# Nanobody changes against a Novosphingobium KTSC domain protein

A tryptophan on a short helix was the most distinctive residue of this site on the target, a KTSC domain-containing protein from an unclassified Novosphingobium. All structures and rankings here were computed, not measured.

Target sequence: MLILGSSAIHAVKYDARSLVLTIWFQHGARGYDYFGVPQWVYDGLINAPSKGTYFNAFIKNQYRVAG

Starting nanobody: QVQLQESGGGLVQAGGSLRLSCAASGRTFSIKATGWFRQAPGKEREFVATIVALSDVTYYTDSVKGRFTISRDNAKNTVYLQMNSLKPDDTAVYYCAAPTRPPLEIDDIYGYDYWGQGTQVTVSS

Folding the sequences together gives this model.
């Protein structure tokens, strides 16, 4: 679990073997699992100046989600 | 919907430098990554470098690390490949490319759908 300094995203967890990205949004009680997320997409998220902007462009509505 | 055009190729002596440009037009806001690939005579087209939008995370094939630098100018919708310490083995047609959807592997040539026409780089000894 990686805590992010983001106003939109509190924390993330990435499993490179299963390609599952779990996101805890700021002020959200539960984590959301995104399936089939490539490593380089995850790398971009943790390095983006705006994690919220990156999430909206690369992850939101791009991968199956459960939470 | 996206058009890519390379420029900046040419003839250079070993040890020299060139900067390639990849200008994008059309629906450029949809470009998630821009990569450079190259094809030497008689060889398969191979991955060189990619830069990821909004994060500027970069990836390089091992043979160019430390010599090539990929960068982006959003105001011009242009991605650059600065090629330093050039070697005869770098001789190839260089193509820029962009995916329509995020590929599983950033260096997978089959994940890229928009391609430029290529620019020749020739490095003489």
């Amino acid at each position: 679990m990686l805590i992010l300094g983001s106003s939109a995203i509190h924390a993330v967890k990435y499993d490179a073997r299963s390609l599952v990205l779990t996101i805890w949004f700021q002020h959200g009680a539960r984590g959301y699992d995104y399936f089939g997320v490539p490593q380089w997409v995850y790398d971009g998220l943790i390095n983006a100046p705006s994690k919220g902007t990156y999430f909206n462009a690369f992850i939101k509505n791009q991968y199956r989600v459960a939470g | 919907q996206v058009q890519l055009q390379e420029s900046g190729g040419g003839l250079v002596q070993a040890g020299g430098s060139l900067r390639l440009s990849c200008a994008a037009s059309g629906r450029t806001f949809s470009i998630k990554a821009t990569g450079w690939f190259r094809q030497a005579p008689g060889k398969e087209r191979e991955f060189v470098a990619t830069i990821v939008a909004l994060s500027d995370v970069t990836y390089y094939t091992d043979s160019v690390k430390g010599r090539f630098t990929i960068s982006r100018d959003n105001a011009k919708n242009t991605v650059y490949l600065q090629m330093n310490s050039l070697k005869p083995d770098d001789t190839a047609v260089y193509y820029c490319a962009a995916p329509t959807r995020p590929p599983l592997e950033i260096d997978d040539i089959y994940g890229y759908d928009y391609w430029g026409q290529g620019t020749q780089v020739t490095v003489s000894s």

That tryptophan, W40, was surrounded by binder V52 and Y59 from CDR2 and P102, P103 and I106 from CDR3. CDR1 and CDR2 also covered target F58. Residues were numbered sequentially along each chain, and each mutant was compared with the parent sequence, meaning the best design up to that point.

## L54Y and S55F

The CDR2 mutant L54Y with S55F ranked far worse. Binder L54 had rested on target T53, Y54 and F58, and S55 had sat against target G44, A48 and Y54. The mutant could not be placed reliably, so crowding by the two rings was only an inference.

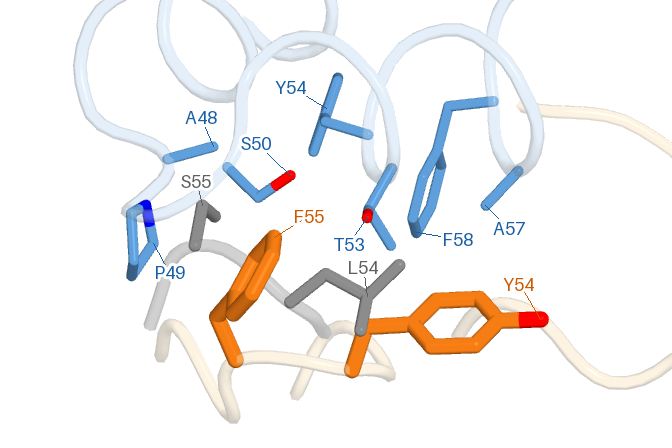
Binder S55F and L54Y near target A48, Y54 and F58, with old side chains gray, new ones orange and target residues blue. In every panel, a dashed line is a polar contact in that particular model; the text follows the consensus of the predictions, so the two can differ.

## L54Y and Y59R

Pairing L54Y with Y59R, also in CDR2, ranked worse. The new tyrosine traded target Y54 for A57. Binder Y59 had leaned on target W40 and hydrogen-bonded to D43, whereas arginine found no lasting partner, a loss that may have outweighed new contacts from binder S55 and V57.

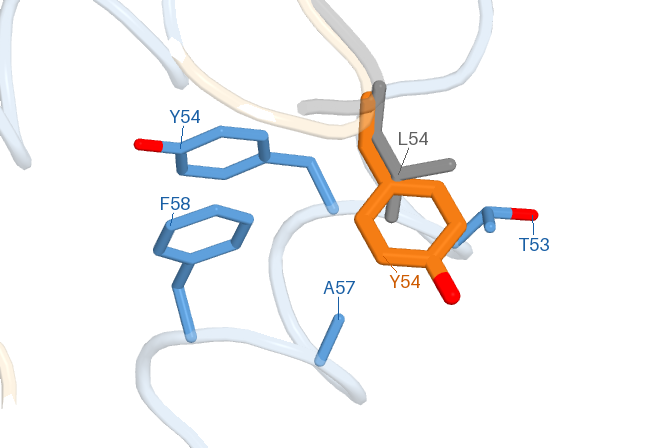
Binder L54Y beside target T53, Y54, A57 and F58.

## K32F and L104M

K32F in CDR1 with L104M in CDR3 ranked better and became the parent sequence. Phenylalanine stayed against target F58 but gave up lysine's hydrogen bond to the backbone of target A57. The longer, flexible methionine kept target P38 and also reached L19. Added nonpolar contact plausibly helped, though neither change was tested alone.

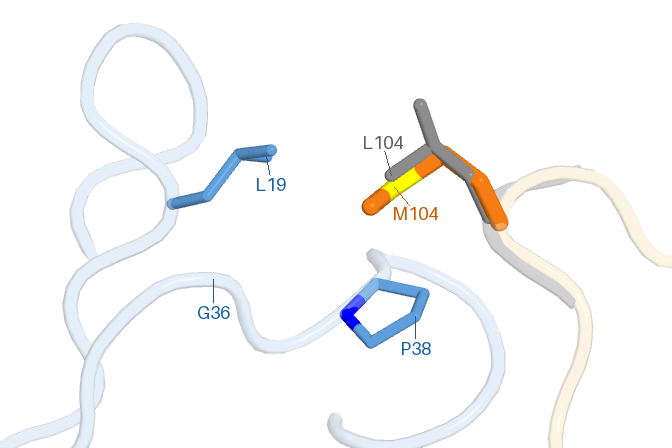
Binder L104M with target L19, G36 and P38.

## P99M, P102I and M104R

The ranking improved with P99M, P102I and M104R, and all three CDR3 changes were carried forward. M99 met target W40, where proline had made no stable contact, and I102 bridged target W40 and F58. R104 kept target L19 but left P38. Fuller hydrophobic cover of the two aromatic rings was a likely benefit.

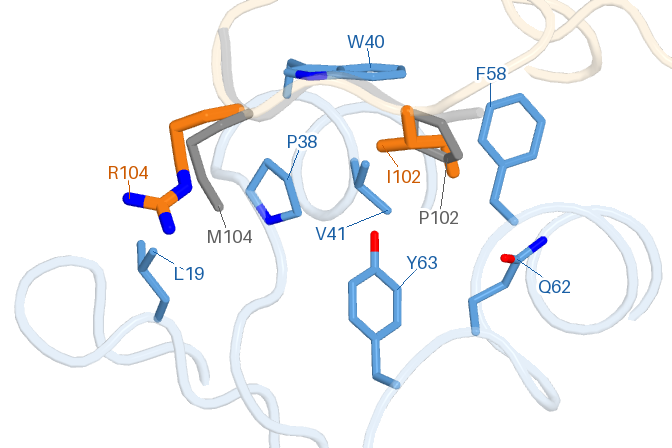
Binder P102I and M104R among target L19, P38, W40 and F58.

## F32H and V52Y

A mutant carrying F32H and V52Y ranked far worse. In the parent sequence, F32 lay against target F58, and the compact V52 touched both target W40 and F58. Tyrosine may have been too large there, and histidine offered a more polar ring, but no dependable model emerged to confirm either explanation.

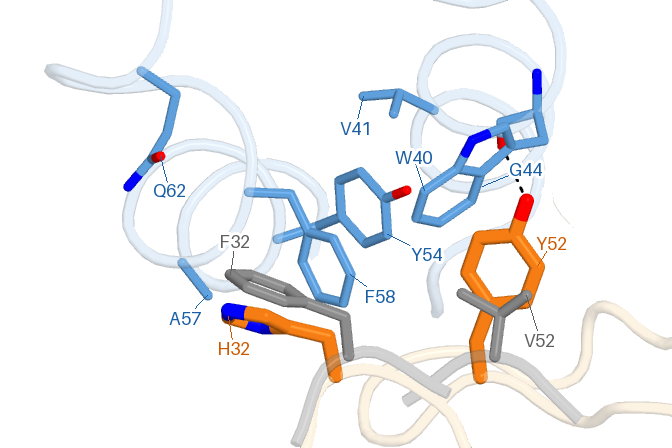
Binder V52Y and F32H around target W40, Y54 and F58.

## F32I and S55G

Together, F32I and S55G ranked much worse. Isoleucine still met target F58, but glycine lost serine's contacts with target G44, A48 and Y54 and only grazed P49. Neighbouring contacts shifted too, with binder V52 leaving target W40 and binder L54 leaving target Y54. Glycine's flexibility may have unsettled CDR2.

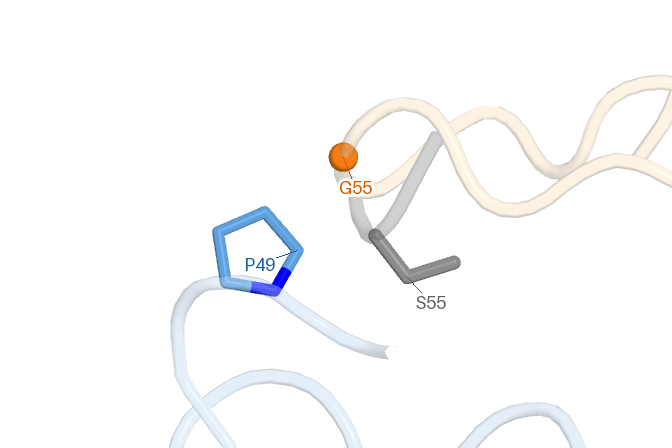
Binder S55G near target P49, with the old binder laid onto the new pose.

## F32I, L54E and I106Y

Changing all three loops through F32I, L54E and I106Y gave a far worse ranking. The old residues had supplied nonpolar surface: F32 to target F58, L54 to target T53, Y54 and F58, and I106 to target W40. Burying a charged glutamate there would probably be costly, although the mutant's position was too uncertain to tell.

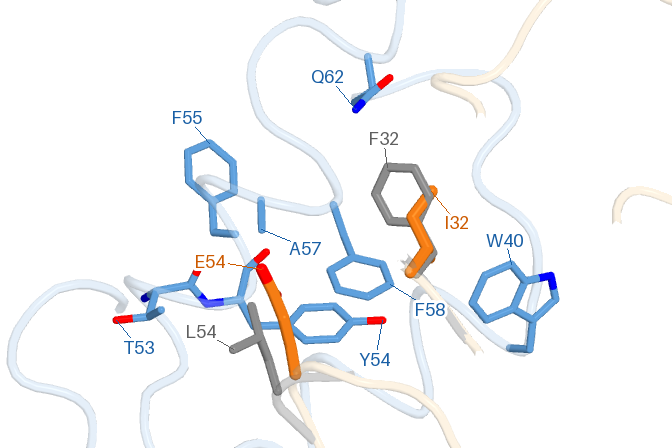
Binder L54E and F32I near target T53, Y54 and F58, with the mutant laid onto the earlier pose.

## V52K and Y59S

With V52K and Y59S in CDR2, the design ranked far worse. Both original residues had bordered target W40, and Y59 had also bonded to target D43. No trustworthy arrangement was predicted. Lysine presumably brought charge into a hydrophobic spot, while serine was probably too short to replace tyrosine.

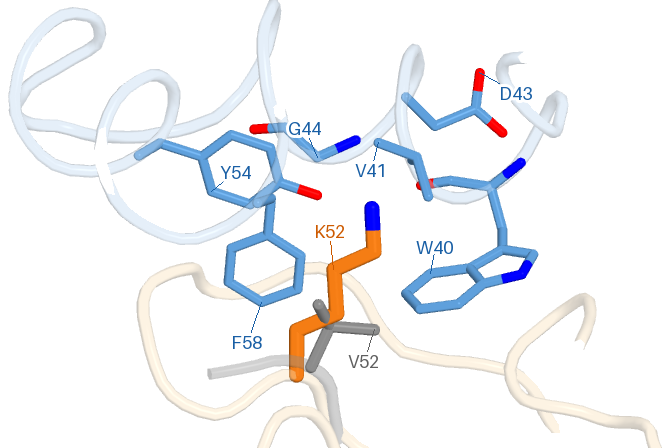
Binder V52K near target W40, D43 and F58, with the mutant laid onto the earlier pose.

## F32V and R104F

F32V plus R104F ranked much worse than the parent sequence. Valine touched target W40 and F58, while position 104 left target L19 and formed a backbone hydrogen bond to W40. Binder P103 lost its own bond to that tryptophan and A53 left target F58, but I102 gained target Q62 and Y63. These mixed exchanges did not explain so large a drop.

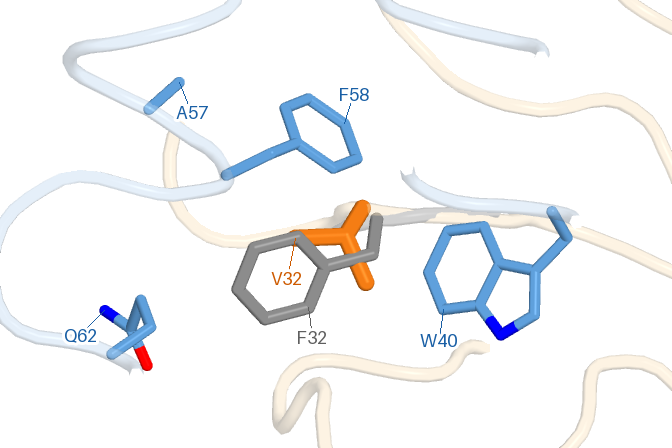
Binder F32V with target W40, A57, F58 and Q62.

## F32Y and Y59F

The ranking was about the same after F32Y and Y59F, so the parent sequence stayed. Both rings kept their partners, target F58 and W40 respectively. Binder position 32 gained a hydrogen bond to target Q62 as position 59 lost one to target D43. The effects may have cancelled, or both hydroxyls may have mattered little.

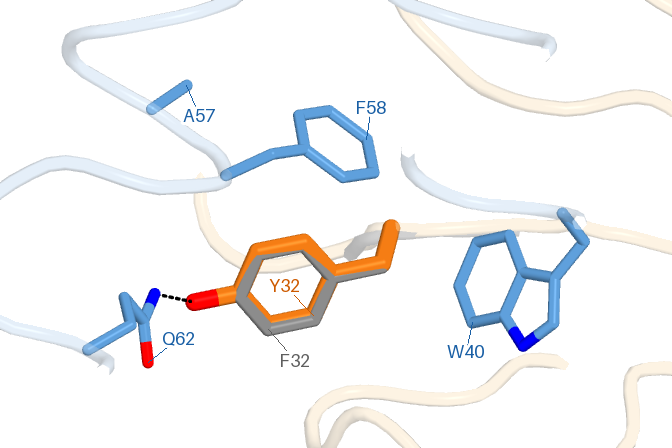
Binder F32Y beside target F58 and Q62.

## S55G, I102Y and P103R

Combining S55G, I102Y and P103R ranked far worse. I102 had spanned target W40 and F58, and the backbone of P103 had hydrogen-bonded to target W40. The new complex could not be modelled with confidence. Removing a proline and adding a glycine may have loosened two loops, and tyrosine may have crowded the target's rings.

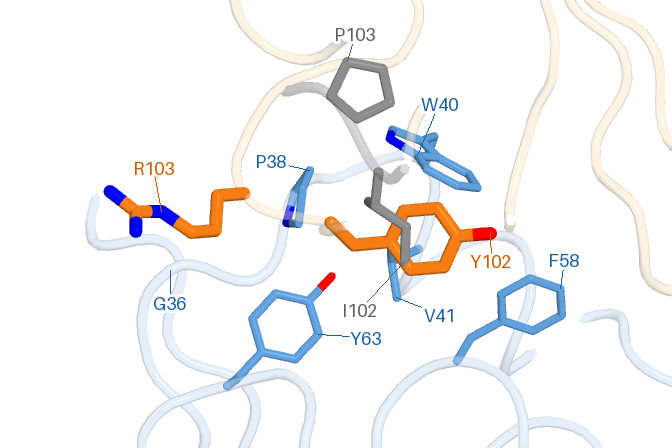
Binder I102Y and P103R near target P38, W40, F58 and Y63.

## L54I, S55F and E105I

A far worse ranking followed L54I, S55F and E105I. Binder E105 had only brushed target W40, whereas both CDR2 residues had nestled against target Y54. Phenylalanine perhaps overfilled serine's place beside target G44 and A48, but the mutant's contacts remained unresolved.

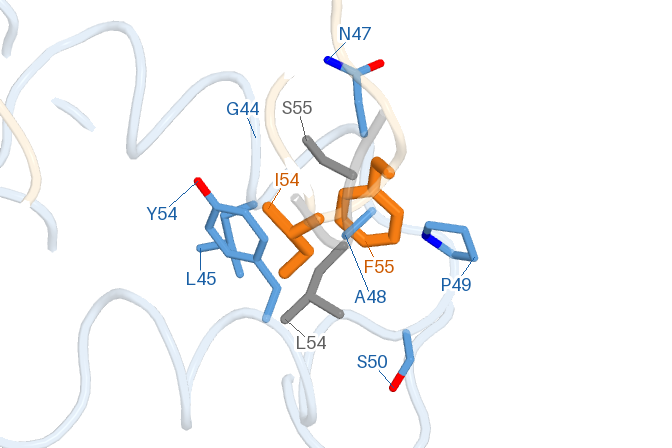
Binder S55F and L54I near target G44, A48 and Y54, with the mutant laid onto the earlier pose.

## F32K and I106P

F32K with I106P ranked better, making this mutant the parent sequence. The restored lysine regained its hydrogen bond to the backbone of target A57 while lying along F58. Proline kept contact with target W40 and may have stiffened CDR3. Binder I102 reached target Q62, and R104 exchanged target L19 for a backbone bond to W40, although L54 left target F58.

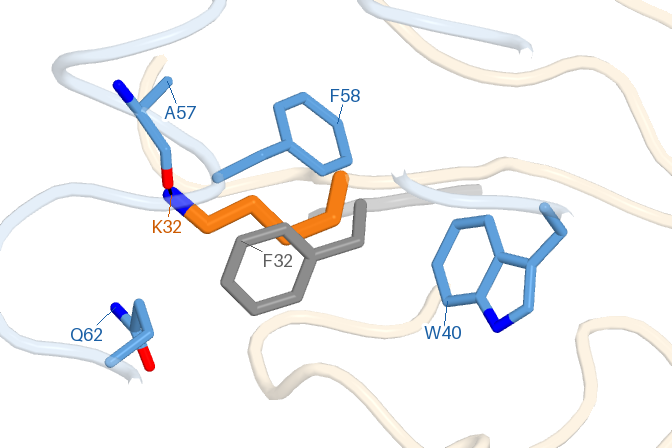
Binder F32K with target W40, A57, F58 and Q62.

## S55Y, M99H and P106I

The mutant with S55Y, M99H and P106I ranked far worse. Tyrosine touched target P49 in place of G44, and binder V57 lost target N47. Histidine only skimmed target W40, which methionine had pressed against, while I106 kept that contact. A displaced CDR2 and thinner cover of the tryptophan could both have contributed.

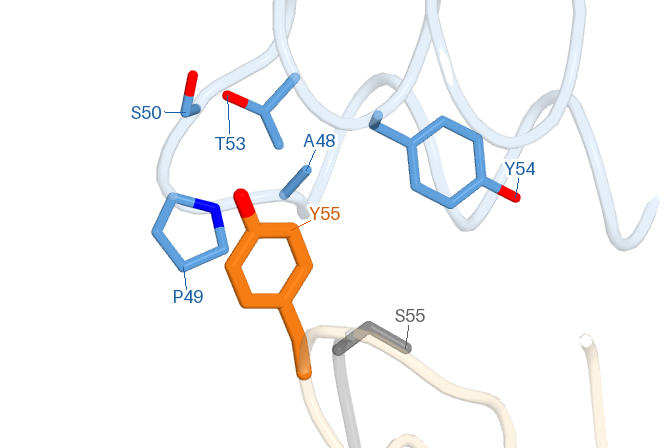
Binder S55Y near target A48, P49 and Y54, with the old binder laid onto the new pose.

## S55T and R104L

S55T and R104L made the ranking much worse. Threonine kept serine's partners, and leucine kept the backbone bond to target W40 while adding P38. The losses lay elsewhere: binder L54 exchanged target Y54 for F58, V57 left target N47, and Y59 left target W40. Threonine's extra methyl may have nudged CDR2 out of place.

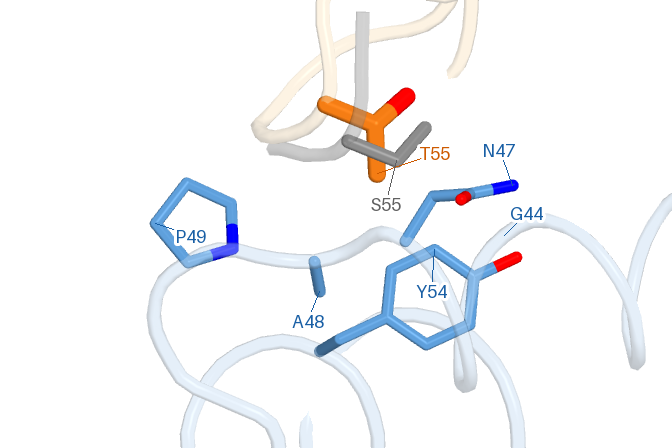
Binder S55T among target G44, N47, A48 and Y54.

## L54V and S55Y

L54V alongside S55Y ranked far worse. Valine shortened the side chain that had reached target T53 and Y54, and tyrosine enlarged the one beside target G44 and A48. A shape mismatch was plausible, though the prediction gave no reliable placement.

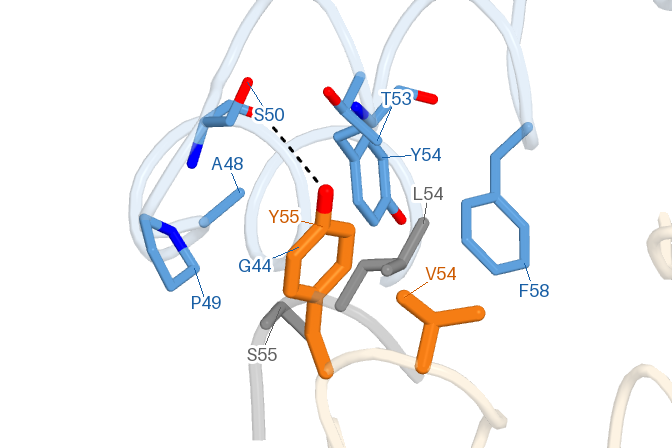
Binder S55Y and L54V near target G44, A48, T53 and Y54.

## P99M, P102I, L104R and I106P combined

The best design came from the F32K and I106P mutant. It ranked far better than the start and had a confidently predicted interface. Because position 32 had returned to lysine, all its net changes lay in CDR3.

Final nanobody: QVQLQESGGGLVQAGGSLRLSCAASGRTFSIKATGWFRQAPGKEREFVATIVALSDVTYYTDSVKGRFTISRDNAKNTVYLQMNSLKPDDTAVYYCAAMTRIPREPDDIYGYDYWGQGTQVTVSS

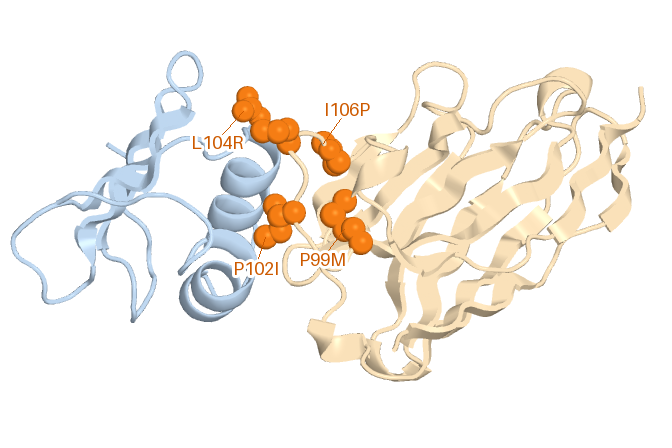
The final complex, with the target pale blue, the binder pale orange and side chains differing from the start as orange spheres.

## What the predictions favored

The predictions favored a largely aliphatic enclosure of target W40, built from binder V52, M99, I102, P103 and P106, with backbone hydrogen bonds from positions 103 and 104. An aromatic ring at binder position 59 completed it. Target F58 was covered by V52, I102 and position 32, where lysine, phenylalanine and tyrosine all appeared in well-ranked designs.

In CDR2, they favored leucine at 54 against target T53 and Y54, and a small serine at 55 against target G44 and A48. Every mutant that altered binder position 52, 54 or 55 ranked worse, though always alongside other changes. The features to avoid therefore appeared to be charge or bulk at 52 and 54, glycine or anything larger than serine at 55, and loss of the ring at 59.